Researcher: The target is archaemetzincin from Caldisphaera: MGNLKIIIQPIGITNAEDVDYLAENLSKSFPFDITIFPVIWSMQPPYGSYNIERMQYNADLINNFLANYYKDYIKDNVYVLGIAGFDGYYEGLNFVFGLANIDLRVATVYTERLKDAGSLNIYKERLLKESIHELGHLFGLGHCKNKGCVMNFSNNLEEVDKKGKDFCEECKLKLKKFKYQLQNQ

The starting minibinder is: LEEDERLNVIALDEDGELVEVEISAAQFEAIREASERGERPTFTLPDGSYVFPSIPPGFTLLR

Modeller: All structures and binding outcomes here are predictions, with no measured affinities behind them.

Researcher: What does L12Y+L18I+L61A do to the starting binder?

Modeller: It makes a poorer predicted binder. Originally, the binder's L12 on strand 1 rests against target D72 and Y73, L18 on strand 2 covers target K5, I7, F37 and Y73, and L61 in the C-terminal loop meets target I40. The variant cannot be placed reliably. Reshaping these leucines may spoil their fit, but no single replacement can be blamed.

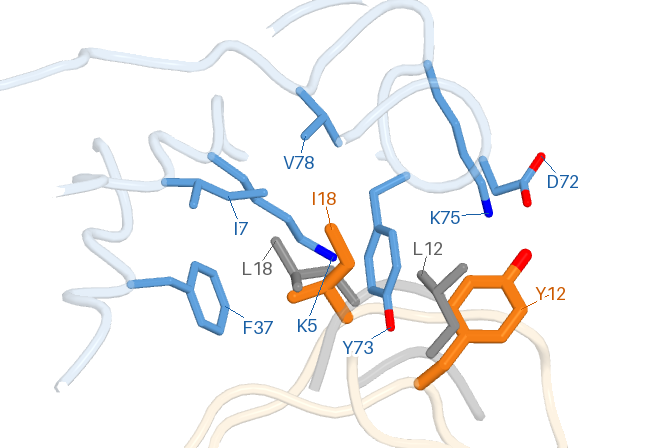
Binder L18I and L12Y, with old side chains gray and new ones orange, beside target K5, I7, F37, D72 and Y73 in blue. Each close-up shows one of several predicted models, with close polar atoms joined by dashes; the description keeps to bonds found in a majority of the models.

Researcher: And R63L, at the binder's C-terminus?

Modeller: That scores far below the starting design. R63 only grazes target A16, and the leucine version has no dependable pose. So light a contact does not explain so large a drop.

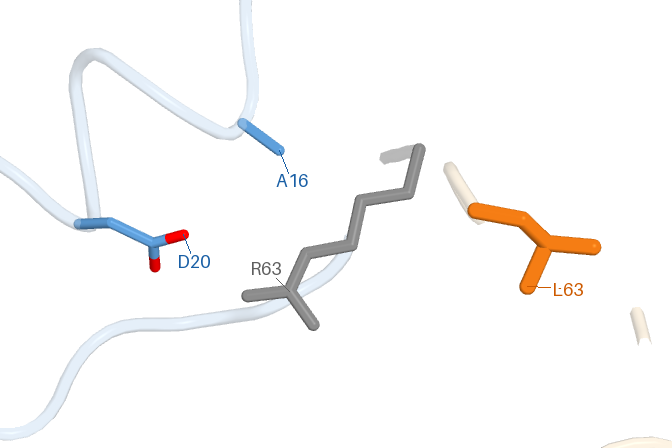
Binder R63L with target A16 and D20.

Researcher: How about T60V in the same loop?

Modeller: It is a far better predicted binder and becomes the working design. Valine swaps threonine's hydroxyl for a methyl and keeps the main-chain hydrogen bond with target S42. Elsewhere, binder L18 and V51 gain backbone hydrogen bonds to target K5 and Y73 respectively, and binder P53 meets target W41. Binder I10 loses target Y73, L12 loses target D72, and S54 loses a hydrogen bond to target Y69. The binder seems to settle differently, though the contact at position 60 does not show why.

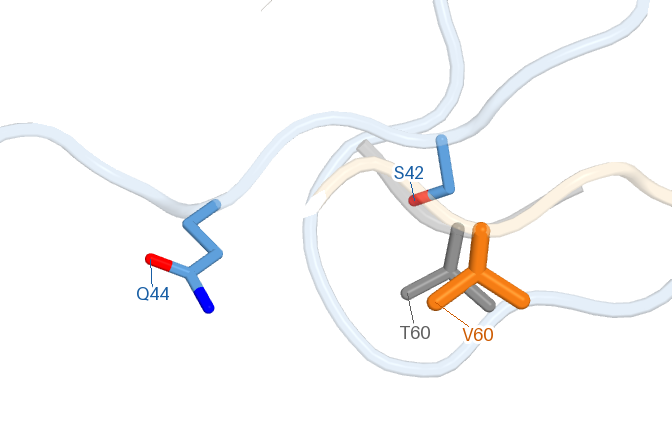
Binder T60V with target S42 and Q44.

Researcher: What happens with L7M+E17N+L62M?

Modeller: The result falls far below the working design. Beforehand, binder L7 touches target I40, E17 forms a salt bridge with target K5, and L62 nestles among target P10, A16, I40 and W41, its backbone bonded to that of I40. Afterwards the pose is uncertain. Asparagine removes a charge and methionine is more flexible than leucine, so either kind of change could contribute.

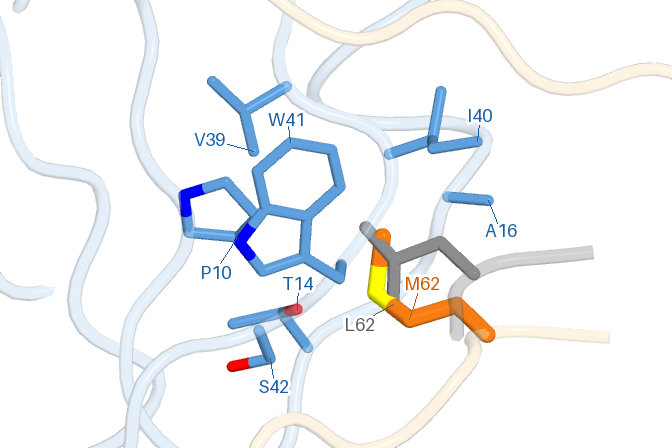
Binder L62M with target P10, A16, I40 and W41.

Researcher: And V51T+S54I?

Modeller: This pair scores above the working design and is carried forward. Binder position 51, on strand 4, keeps its backbone hydrogen bond to target Y73, and loop position 54 keeps one to target Y69. Binder L12 also regains target D72. Neither new side chain adds a contact, so the benefit may be indirect, perhaps through the shape of the loop.

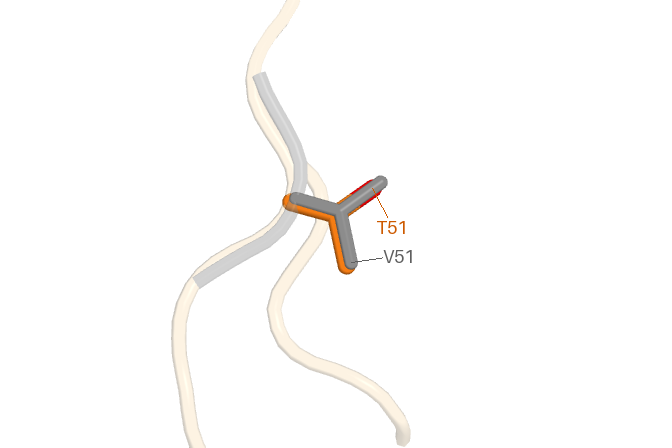
Binder V51T, with no target residue near enough to draw.

Researcher: What does L61N do?

Modeller: It gives a poorer predicted binder. Leucine lies against target I40, whereas asparagine only brushes I40 and W41. Binder F28 and R63 now reach that isoleucine, but other contacts go, including binder T51's bond to target Y73. A polar amide is probably a weak substitute for leucine on this hydrophobic spot.

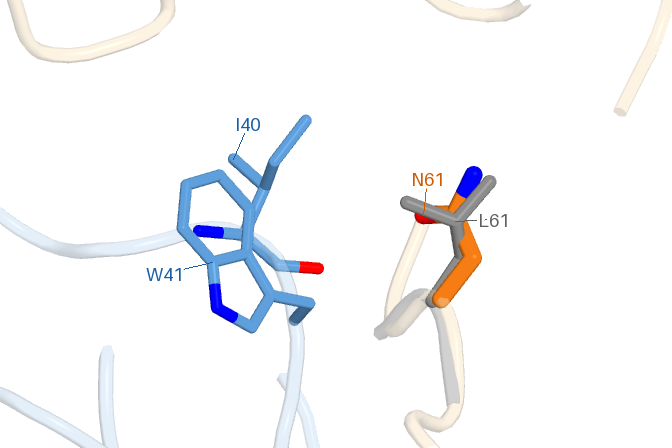
Binder L61N with target I40 and W41.

Researcher: How does I10V+L18V fare?

Modeller: It scores below the working design. Binder position 10 keeps target I7 and F37 but loses V39 and Y70. Binder position 18 keeps its backbone bond to target K5 but no longer lies against K5 or I7. Both residues remain hydrophobic while losing a carbon, which suggests that this patch needs reach as well.

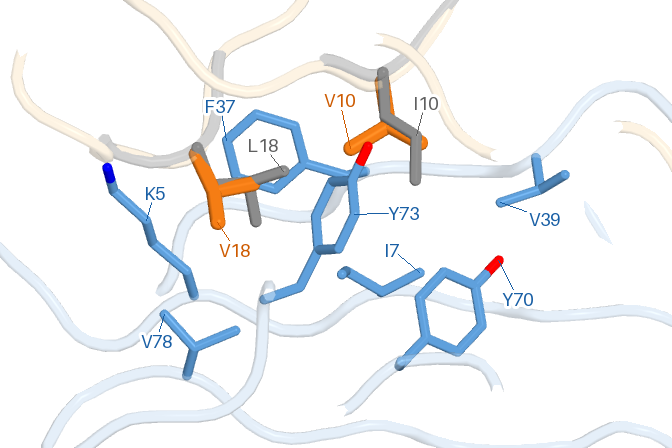
Binder L18V and I10V with target K5, I7, F37, V39, Y70, Y73 and V78.

Researcher: What about L7I+L12N+T51I?

Modeller: That is a far poorer predicted binder, with no trustworthy placement. In the working design, L7 meets target I40, L12 meets target D72 and Y73, and T51's backbone bonds to that tyrosine. Asparagine may cover the aromatic ring less well, but its effect cannot be separated from those of the two isoleucines.

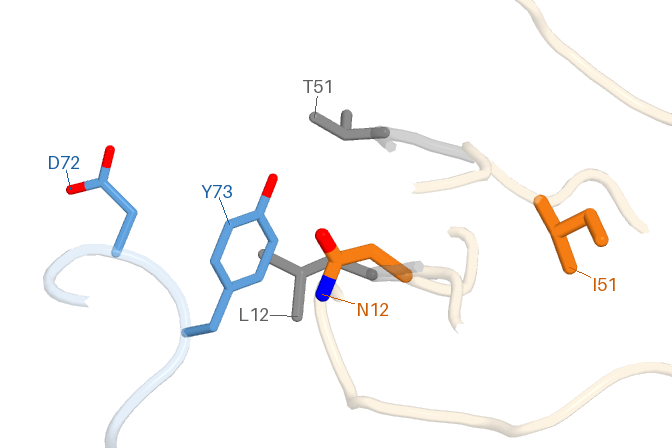
Binder L12N and T51I with target D72 and Y73.

Researcher: And L12F+L18K+L62G?

Modeller: It lands far below the working design, and its pose is unresolved. Phenylalanine adds bulk beside target Y73, lysine puts a charge where leucine covered target I7, F37 and V78, and glycine removes the side chain lying among target P10, A16, I40 and W41. Any of these could plausibly hurt.

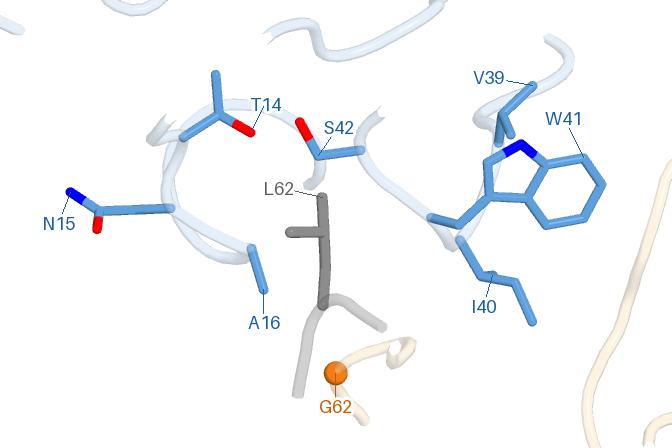
Binder L62G, laid onto the earlier design's pose, with target A16, V39, I40 and W41.

Researcher: What does L12T do alone?

Modeller: Predicted binding is poorer. Threonine still touches target Y73 but not D72. Binder I10 also loses target I7 and V39, and T51 loses its bond to target Y73. A new salt bridge from binder E17 to target K75 apparently does not compensate. The longer leucine may help seat the whole strand.

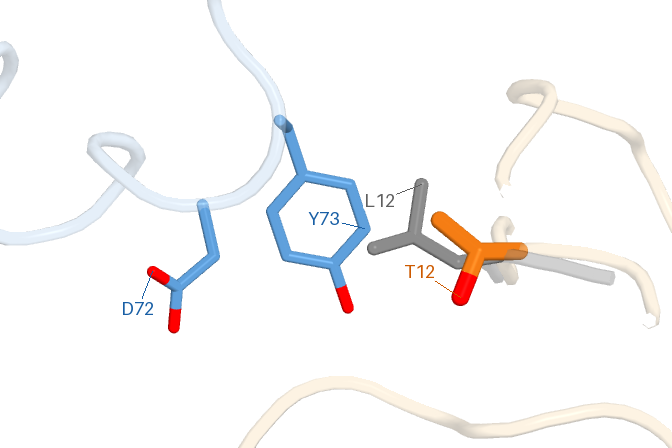
Binder L12T with target D72 and Y73.

Researcher: How about L62W?

Modeller: It scores far below the working design. Tryptophan retains leucine's contacts and even reaches target V19, while binder I55 loses target W41 and L12 loses target D72. The large ring may fit only by shifting the rest of the binder, so an added local contact need not be a gain.

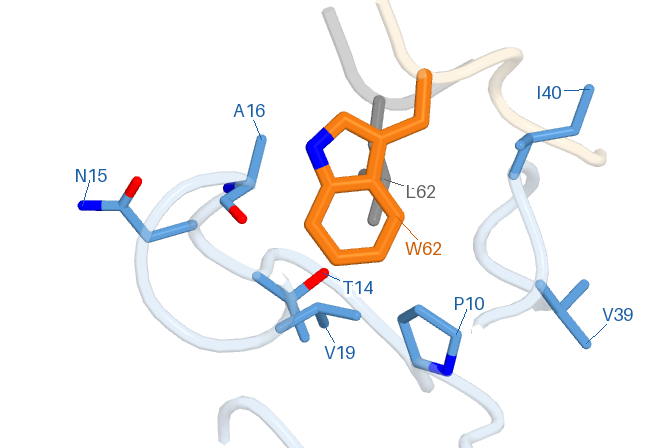
Binder L62W with target P10, A16, V19 and I40.

Researcher: And R40Y, in a binder loop?

Modeller: This is a much poorer predicted binder. Arginine forms a salt bridge with target D72, whereas neutral tyrosine finds no lasting partner. Binder I10, L12 and P53 also lose target V39, D72 and W41 respectively. The charge pair probably helps hold the binder against this target helix.

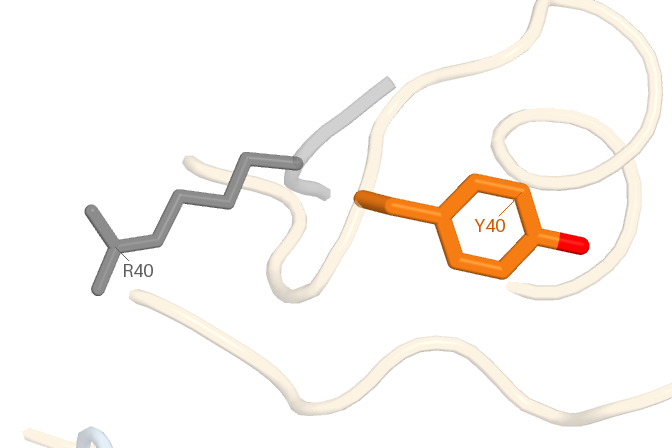
Binder R40Y, with the old binder laid onto the new pose and no target residue near enough to draw.

Researcher: What if V60T restores the original threonine?

Modeller: It scores about level with the working design, which keeps valine. Either residue makes the main-chain bond with target S42. Valine's earlier advantage therefore seems to depend on context, since it is not evident once the binder carries T51 and I54.

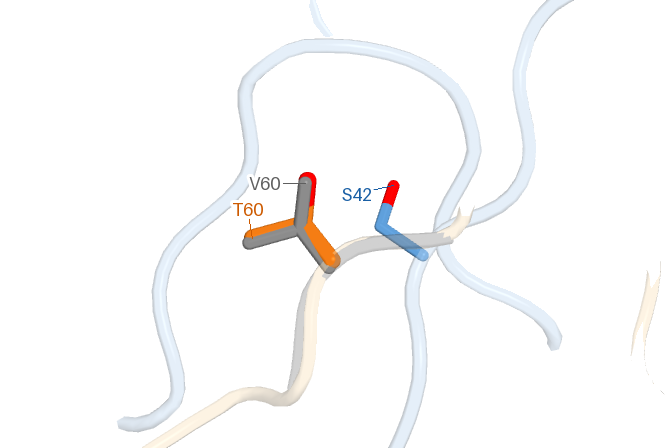
Binder V60T with target S42.

Researcher: What comes of E17D+G58L?

Modeller: A poorer predicted binder. Aspartate keeps the charge on strand 2 but is shorter, and the salt bridge with target K5 fades to a glancing contact. In the loop, glycine's backbone hydrogen bond to target Q44 also goes, perhaps because leucine cannot easily adopt the same backbone shape. Either loss could matter.

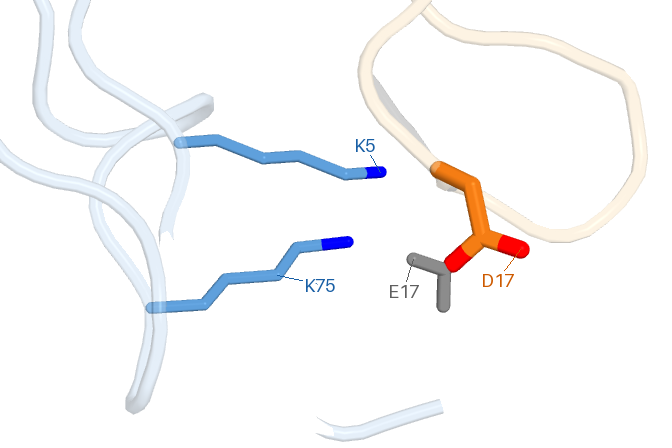
Binder E17D with target K5 and K75.

Researcher: And L12V+V60L?

Modeller: The pair scores below the working design. Binder L60 preserves the backbone bond with target S42, while V12 holds target Y73 but loses D72. Binder I10 loses target Y70, and T51 its bond to target Y73. The resemblance to L12T points toward the shorter residue at 12, though V60L may contribute.

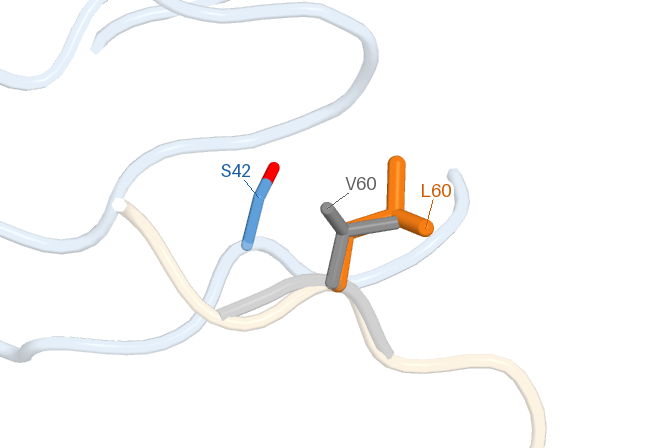
Binder V60L with target S42.

Researcher: How does L62T compare?

Modeller: It is a poorer predicted binder. Threonine keeps the main-chain bond, adds a hydrogen bond to the backbone of target I40 and touches S42, but gives up nonpolar contact with target P10 and I40. Filling this site with leucine appears to be worth more than the extra bond.

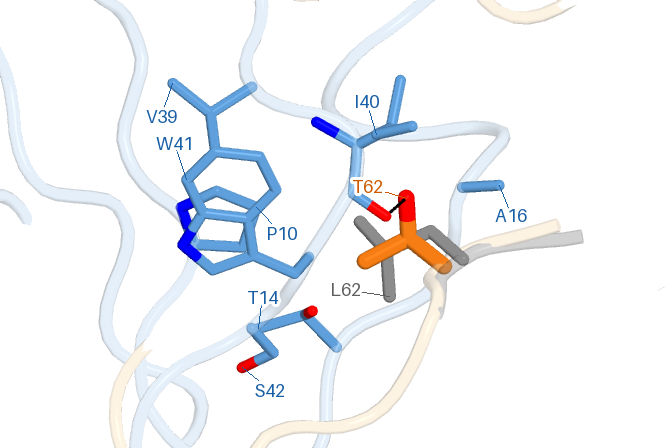
Binder L62T with target P10, A16, I40, W41 and S42.

Researcher: What about L7Q, on strand 1?

Modeller: That scores below the working design. Glutamine still lies against target I40, binder F28 joins it, and binder R63 gains a salt bridge with target D20. The contacts do not explain the decline, though a polar amide may suit the isoleucine surface less well.

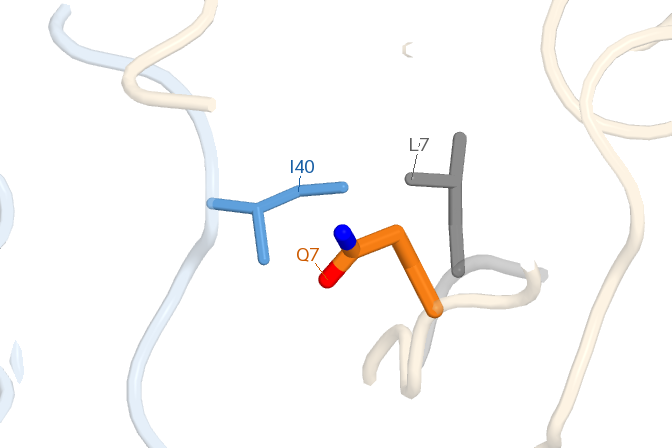
Binder L7Q with target I40.

Researcher: And L7F+R32I+F43I?

Modeller: It is a better predicted binder and becomes the working design. Phenylalanine keeps the contact with target I40 and offers a broader nonpolar face. Binder positions 32, in the helix, and 43, on strand 3, have no persistent target contact before or after. Binder F28 gains target I40, and P53 and P56 gain target Y69, while T51 loses its bond to target Y73 and P56 leaves target W41. F7 is the direct candidate, but the isoleucines could act through the fold, so credit belongs to the set.

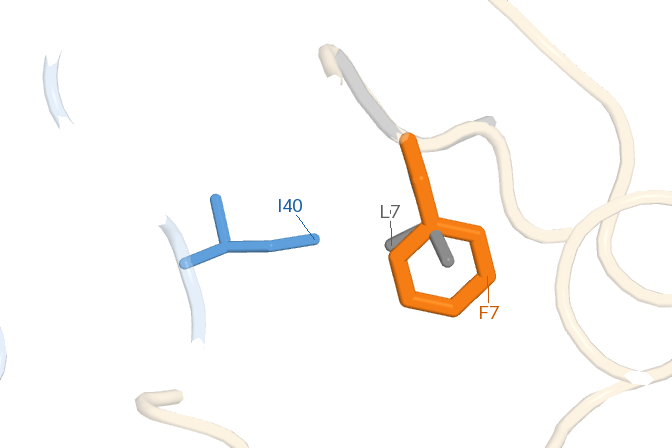
Binder L7F with target I40.

Researcher: Which design is best overall?

Modeller: That one, a far better predicted binder than the start. It carries L7F+R32I+F43I+V51T+S54I+T60V: LEEDERFNVIALDEDGELVEVEISAAQFEAIIEASERGERPTITLPDGSYTFPIIPPGFVLLR

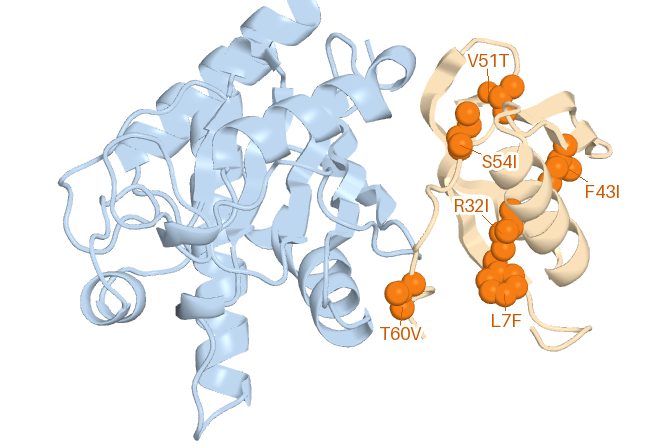
The final complex, with the target pale blue, the binder pale orange and side chains that differ from the start as orange spheres.

Researcher: What does this target want from a binder?

Modeller: The predictions favor well-fitted hydrophobic side chains on two patches. Around target I7, F37 and Y73, they favor binder I10, L12 and L18 over shorter or polar replacements. Around target I40 and W41, they favor a large nonpolar residue at binder position 7 and leucines at 61 and 62, with binder F28, P53, I55 and F59 adding cover. Position 62 looks particularly selective, as both tryptophan and threonine score below leucine.

They also favor keeping binder R40 opposite target D72, along with the backbone hydrogen bonds from binder positions 58, 60 and 62 to target Q44, S42 and I40. Position 60 can take valine or threonine, depending on context. Binder R63 is preferred to leucine for unclear reasons, and E17 may be worth keeping, though it only changes alongside other residues. Above all, the predictions discourage giving up a snug nonpolar contact for extra bulk or an added polar bond.